The target is a protein containing a lysozyme inhibitor LprI-like N-terminal domain; the sequence studied may represent only one domain of it.

Target sequence: MKATILSGLMVLAMPALAFSKDKCADAMDQATMNECANVAFKKSDSQLNELYKKIETRLSDNTDTKKLLAQAQRAWIKFRDAECDFQRSASAGGSVMPMIISMCMDGMTQSRIKDLQNYLNCKEGDMSCPVPSAN

The binder is a helical minibinder of 77 residues, with the starting sequence: DDEKLLQEIVQAAAKLAKEQGGIGPYEKPTEDQWKEIKKYYEEAKKNNQVKDFFYIIMFFFPGITKEELKKKLKEVQ

Modelled complex:
Amino acid sequence: MKATILSGLMVLAMPALAFSKDKCADAMDQATMNECANVAFKKSDSQLNELYKKIETRLSDNTDTKKLLAQAQRAWIKFRDAECDFQRSASAGGSVMPMIISMCMDGMTQSRIKDLQNYLNCKEGDMSCPVPSAN
Amino acid sequence: DDEKLLQEIVQAAAKLAKEQGGIGPYEKPTEDQWKEIKKYYEEAKKNNQVKDFFYIIMFFFPGITKEELKKKLKEVQ
């Protein structure tokens, strides 16, 4: 897999080798910019889904908690979409709008990734964490 | 029009990023490049396009946060 599409950090193309040939590192037109921002969001969305599945697995014996996780995630997705629609409404419009939406969604998804990573890294005995430790 | 200025900003930011080795998380504008970025910021303000401007700059310089961009634009002469 080439790291050339986009990393979990938006437009973070690895600078060393495969990254330097990435069309997103040399983006010069709006169509390419829109595509690259969308790819970055798709990558962070995939990372988020992987973390969500790991948490689900840790909750396999906690059916009620698993249902609450699913409810929270669905509500978060609705919030993300609505917030990014709200944020893009201030755009003067035109060709940059798809890029702005994708960048907004990627940014919010990166923040949620950190939240789920924290849940997966809860220490044994942490009463504030609803996810069992990996032990 | 609005689209024309936005595309001028895109082309200017792309050129600046290319001068710094392309789009990546570690490339930052030089002091002279910040003066040029500030010029386009003032044009975007006149056209009510500041939000679009911020997203364009952050696309080409992804290591810069919105807060850092605001700070630098206040500091540049």

The site on the target combines a largely hydrophobic helical surface, including M33, C36, V96, M99, I100 and M103, with loops around A25–D29 and S91–S95. All structures and binding outcomes described here come from computation, not experiment. Each variant carries substitutions in the binder and is compared with the parent sequence, the best design up to that point.

## Variant 1

D52L/F60L replaces an aspartate that hydrogen-bonds to target S91 and the A92 backbone, and a phenylalanine resting on target M33. The variant is predicted to associate far less readily than the parent sequence and is discarded. No reliable pose emerges; lost hydrogen bonds or reduced aromatic packing could be responsible.

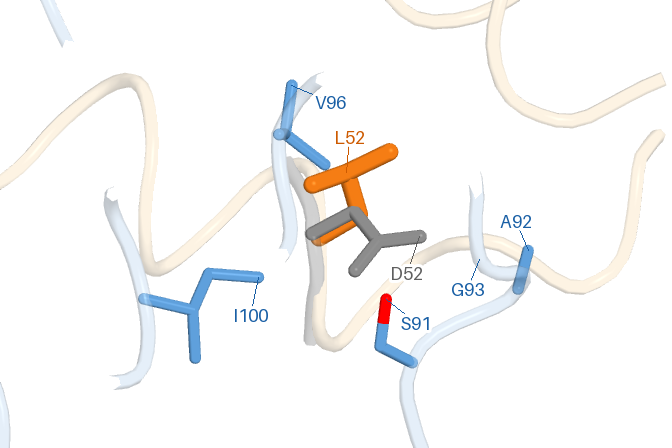
D52L overlaid on the parent pose near target S91, A92 and I100, with the old side chain gray, the new orange and target residues blue. Dashes in these pictures mark polar contacts in a single prediction; the text counts only contacts that most of the models share.

## Variant 2

Y55F/M58Y/F60I alters the third helix, where Y55 hydrogen-bonds to target Q87, M58 grazes target M103 and F60 meets target M33. The predicted hold is far looser, and the parent sequence stands. With the binder's placement uncertain, the missing hydroxyl cannot be separated from the two changes in shape.

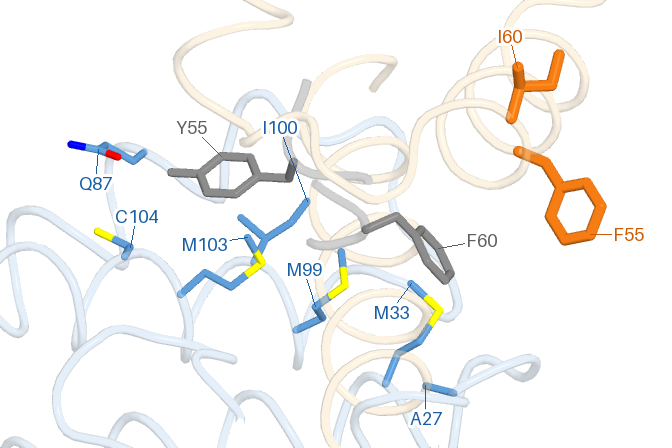
Y55F/F60I overlaid on the parent pose near target M33, Q87, I100 and M103.

## Variant 3

In Q7L/P25W/Q49W, the original Q7 hydrogen-bonds to target S95, Q49 lies against target A92 and P25 has no persistent contact. The substitutions render the binder less potent in predicted binding and are dropped. The pose is unresolved, though large hydrophobic groups may suit this small-residue target loop poorly.

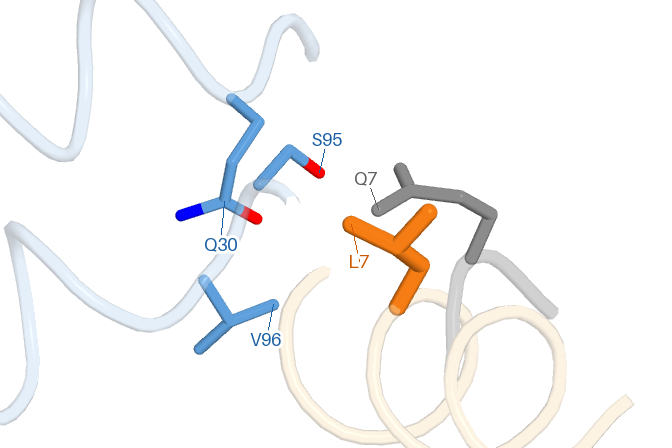
Q7L beside target Q30, S95 and V96.

## Variant 4

E3R/M58I removes a glutamate that hydrogen-bonds to the side chain and backbone of target S95, and a methionine brushing target M103. The variant is expected to associate less readily and is set aside. Its contacts cannot be assigned, but arginine is unlikely to replace glutamate as a hydrogen-bond acceptor.

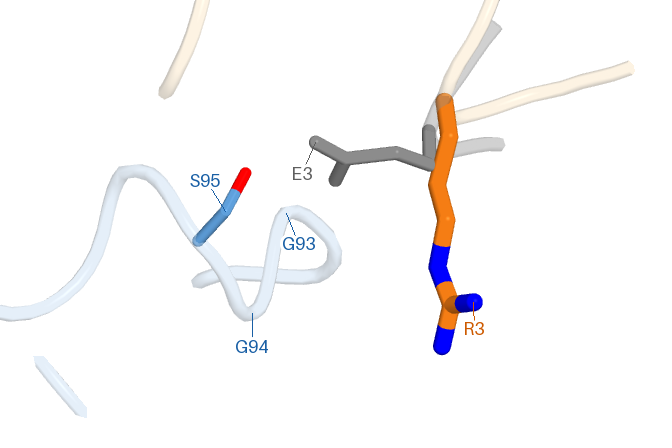
E3R beside target G93, G94 and S95.

## Variant 5

I23M/K51F/F59M changes I23, whose backbone pairs with target A25; K51, which touches target A90; and F59, which sits among target A27, M33, C36, M99 and M103. The predicted hold stays about as it was, so the parent sequence is retained. Binder M59 keeps most of the hydrophobic contacts, M23 disengages, and F51 spreads across target Q87, R88, A90, S91 and I100. Binder K18 also gains a salt bridge to target D26, and gains may offset losses.

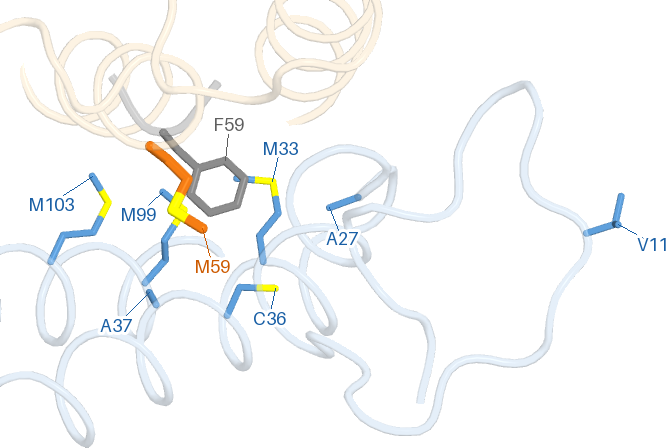
F59M among target M33, C36, A37, M99 and M103.

## Variant 6

L6K/F59N/F60Y replaces L6, in slight contact with target G93 and V96, and both phenylalanines adjoining target M33. Predicted binding is far less potent, and the variant is rejected. No dependable pose is found, plausibly because polar groups are costly to bury against a methionine-rich surface.

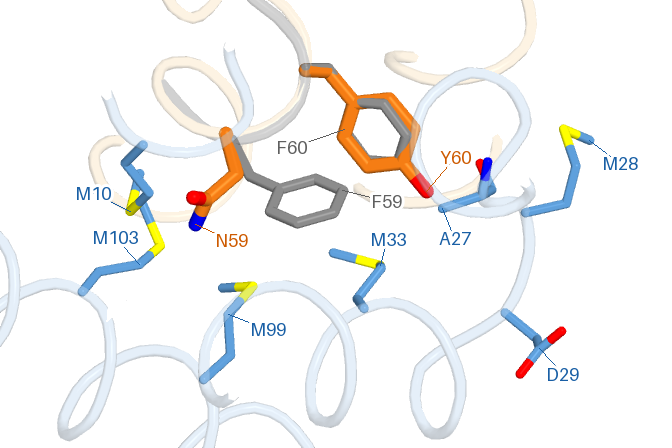
F59N/F60Y overlaid on the parent pose near target A27, M33, M99 and M103.

## Variant 7

I23F/F59L enlarges the residue against target A25 and shrinks the one among target M33, M99 and M103. The variant is predicted to associate less readily and is not kept. Its placement is uncertain; branched leucine may fit the patch less well than phenylalanine or flexible methionine, although binder F23 could equally be responsible.

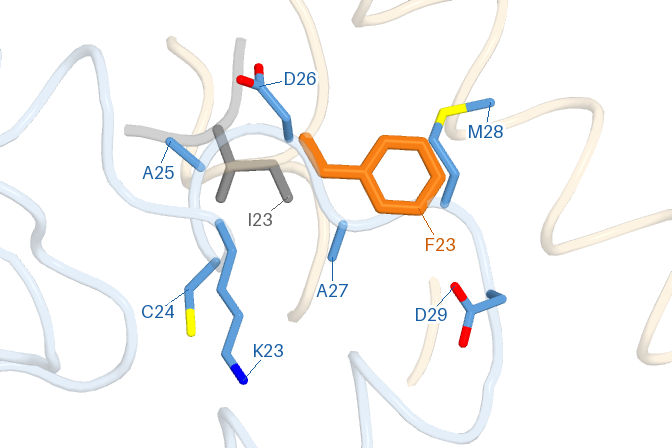
I23F overlaid on the parent pose near target C24, A25 and D26.

## Variant 8

D52S/F59K alters both the aspartate bonded to target S91 and A92 and the ring among the target methionines. It leaves the computed hold far looser, and the parent sequence remains. No clear pose results, but a shortened polar side chain and a charge in the hydrophobic patch are both plausible liabilities.

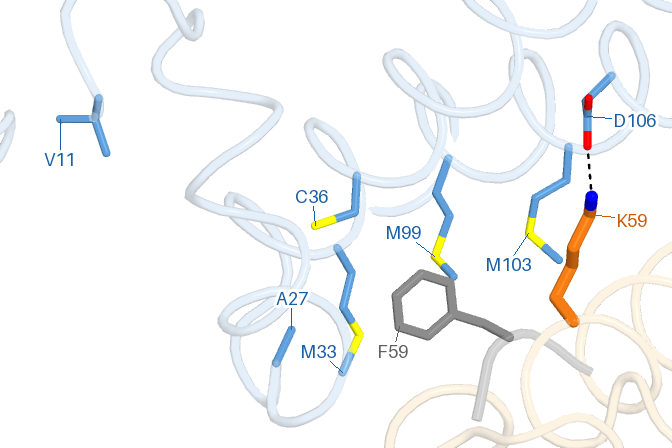
F59K among target M33, C36, M99 and M103.

## Variant 9

D1N/K51D changes the binder's first residue, which has no stable contact, and reverses the charge beside target A90. It renders the binder far more potent in predicted binding and becomes the parent sequence. Binder D51 still touches target A90 and L6 settles on target V96, while the hydrogen bonds from binder Q7 and I23 and the Q49 contact disappear. These contacts hardly explain the gain; aspartate may suit the nearby positive charge of target R88 better than lysine, though D1N could contribute.

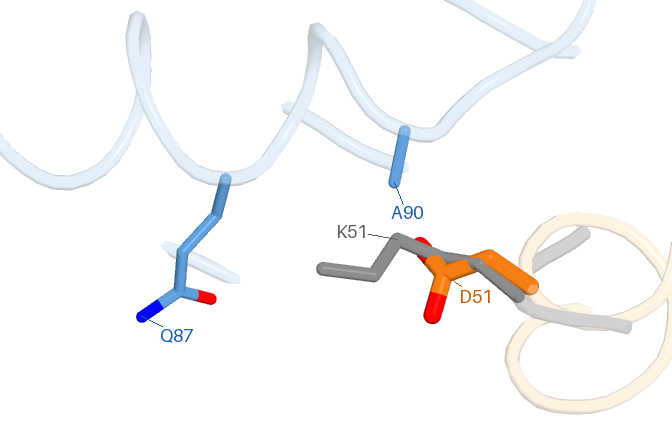
K51D beside target Q87 and A90.

## Variant 10

Y26A/D52L removes a loop tyrosine without lasting contacts and the aspartate that engages target S91, A92 and now V96. The variant is predicted to associate less readily than the new parent sequence and is dropped. The binder shifts, placing L52 against target Q87 and I100 and costing E3 a hydrogen bond to target S95. Leucine's inability to hydrogen-bond probably releases the target loop.

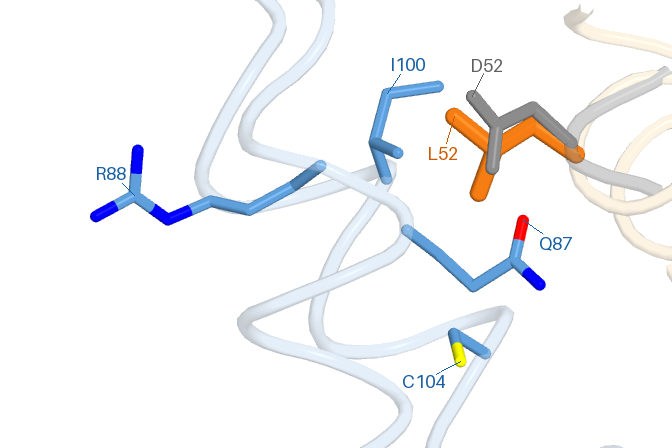
D52L near target Q87, R88 and I100, with the parent overlaid on the new pose.

## Variant 11

K15E/P25S/P29L replaces residues with no persistent target contact. The modelled hold is essentially unchanged, and the parent sequence stays. Binder E15 grazes target M28, V10 gains target Q30 and L6 leaves target V96, suggesting that these peripheral substitutions are tolerated.

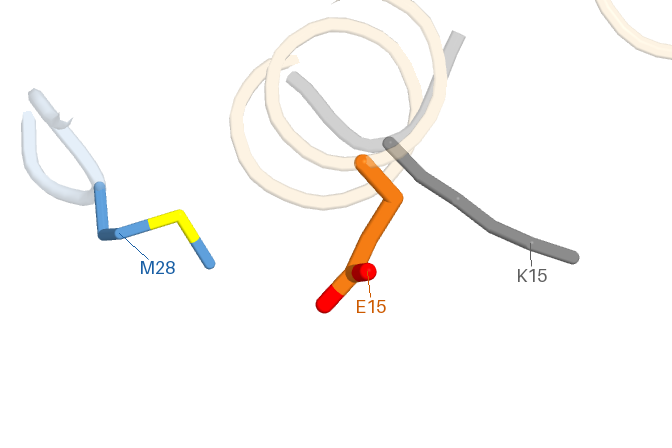
K15E beside target M28.

## Variant 12

D2N/D52L changes a noncontacting aspartate together with the one bonded to target S91 and A92. Computed binding is less potent, and the variant is discarded. Binder N2 brushes target A90 and S91, L52 again moves onto target Q87 and I100, and E3 loses its hydrogen bonds to target S95. The recurring shift points toward D52L as the cause.

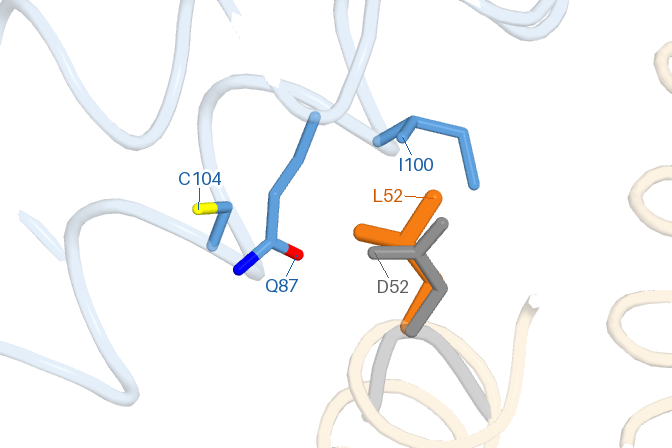
D52L near target Q87, I100 and C104, with the parent overlaid on the new pose.

## Variant 13

K18N/D52S replaces a lysine lightly touching target M28 and shortens the aspartate at target S91 and A92. The variant is expected to associate far less readily and is rejected. In a shifted pose, binder N18 skims target A25, D26 and M28, while S52 merely rests against target I100. Polarity alone seems insufficient at position 52, where the carboxylate's reach or charge may matter.

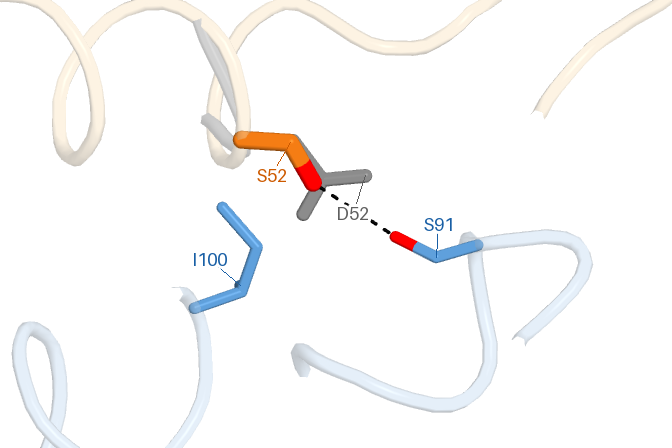
D52S near target S91 and I100, with the parent overlaid on the new pose.

## Variant 14

L16I/D51K changes a noncontacting leucine and restores lysine where aspartate meets target A90. The predicted hold is looser, so neither substitution is kept. Binder K51 only grazes target Q87, although Q7 regains its hydrogen bond to target S95. This reversal supports a preference for aspartate at position 51, without excluding an effect of L16I.

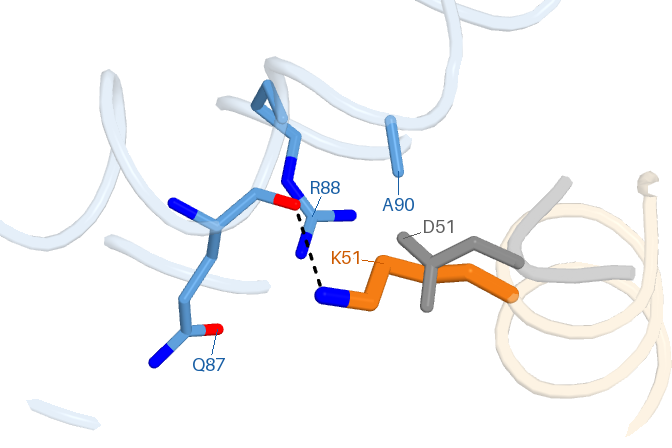
D51K beside target Q87, R88 and A90.

## Variant 15

M58Q/T65S alters a methionine at the edge of target M103 and a loop threonine without stable contacts. It renders the binder less potent in modelled binding and is dropped. Binder Q58 remains marginal, but the pose shifts, separating D51 from target A90 and D52 from target S91. Those indirect losses may outweigh the restored backbone bond between binder I23 and target A25.

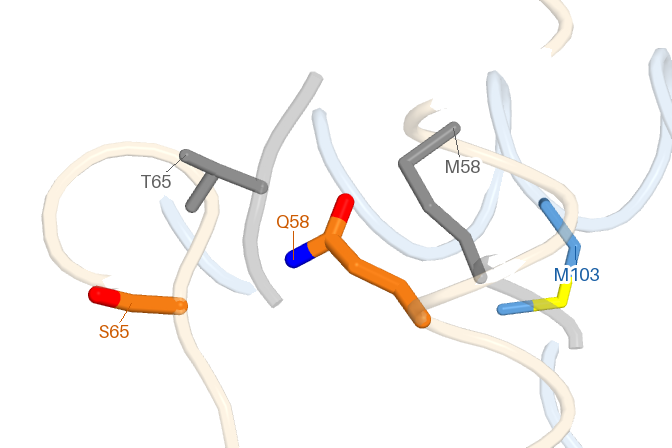
M58Q/T65S shown with target M103.

## Variant 16

D2N/P25K/K71E changes residues that make no sustained contact with the target. The variant is predicted to associate more readily and becomes the parent sequence. The new residues also stay clear of the target, so contacts do not explain the improvement, and no single substitution can be credited.

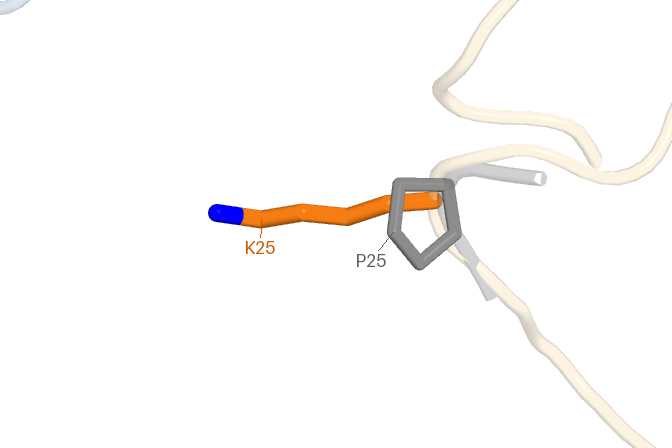
P25K, with no target residue close enough to be drawn.

## Variant 17

E3N/D51Y/D52L replaces the acidic residues facing target S95, A90 and S91–A92, respectively. The computed hold is far looser, and the parent sequence stands. The binder shifts, with N3 hydrogen-bonding to the backbone of target A92 and G93, Y51 meeting target Q87, and L52 touching target R88 and I100. These contacts apparently cannot replace those of the carboxylates.

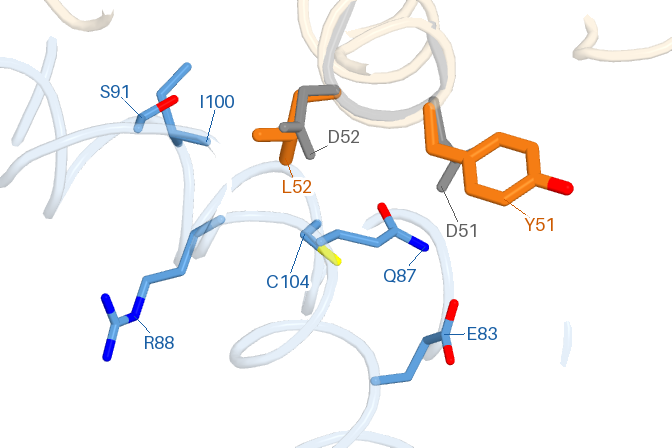
D51Y/D52L near target Q87, R88, S91 and I100, with the parent overlaid on the new pose.

## Variant 18

A13M/W34L replaces two helical residues without lasting target contacts. Predicted binding is neither appreciably more nor less potent, and the parent sequence is kept. Neither new residue engages the target, but the pose shifts. A hydrogen bond to target S95 passes from binder E3 to Q7, one of several exchanges that may balance out.

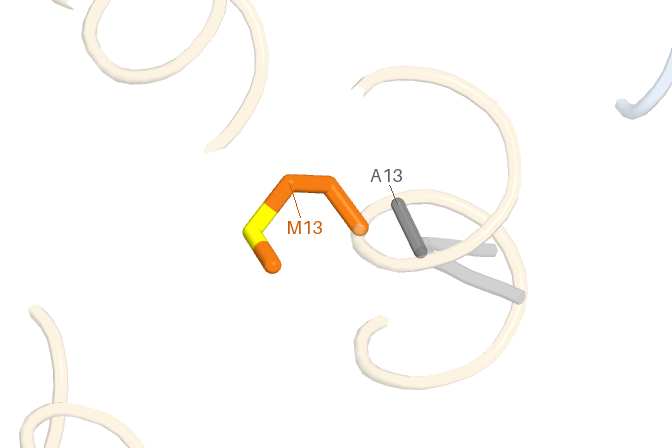
A13M, with no target residue close enough to be drawn.

## Variant 19

Y26A/P62L changes two loop residues, neither in regular contact with the target. The variant is predicted to associate far less readily and is discarded. It adopts a different pose, although neither new residue engages the target, so the original side chains may help to shape the binder itself.

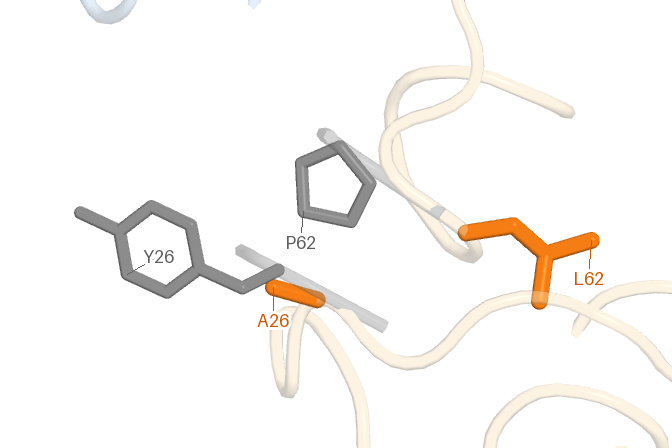
Y26A/P62L, with the parent overlaid on the new pose and no target residue close enough to be drawn.

## The resulting design

The best design is variant 16, which carries D1N/D2N/P25K/K51D/K71E and is predicted to bind far better than the starting sequence, through a confidently modelled interface.

Final sequence: NNEKLLQEIVQAAAKLAKEQGGIGKYEKPTEDQWKEIKKYYEEAKKNNQVDDFFYIIMFFFPGITKEELKEKLKEVQ

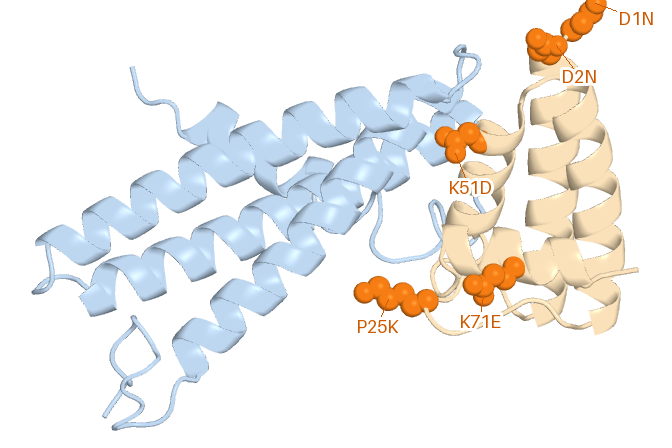
The final complex, with the target pale blue, the binder pale orange and side chains that differ from the start as orange spheres.

The predictions favor a hydrophobic center with acidic residues along one edge. Binder F59 occupies the patch formed by target A27, M33, C36, M99 and M103. Around it, binder V10, I56 and F60 cover target M33, Y55 lies on target I100 and M103, and L6 meets target V96. Binder Q11 hydrogen-bonds to the backbone of target M28, while A14 and I23 rest against the same target loop. Position 59 appears to need a large nonpolar side chain, with methionine tolerated in one combination.

At the edge, the predictions favor binder E3 for hydrogen bonds to target S95, D52 for those to target S91 and A92, and aspartate over lysine at position 51, beside target A90. They disfavor leucine or serine at binder position 52 and asparagine or lysine at position 59, and they counsel caution in changing binder Y26, M58, F60 and P62. Because every variant combines substitutions, these preferences remain inferences, best supported where a result recurs, as it does whenever binder D52 is replaced.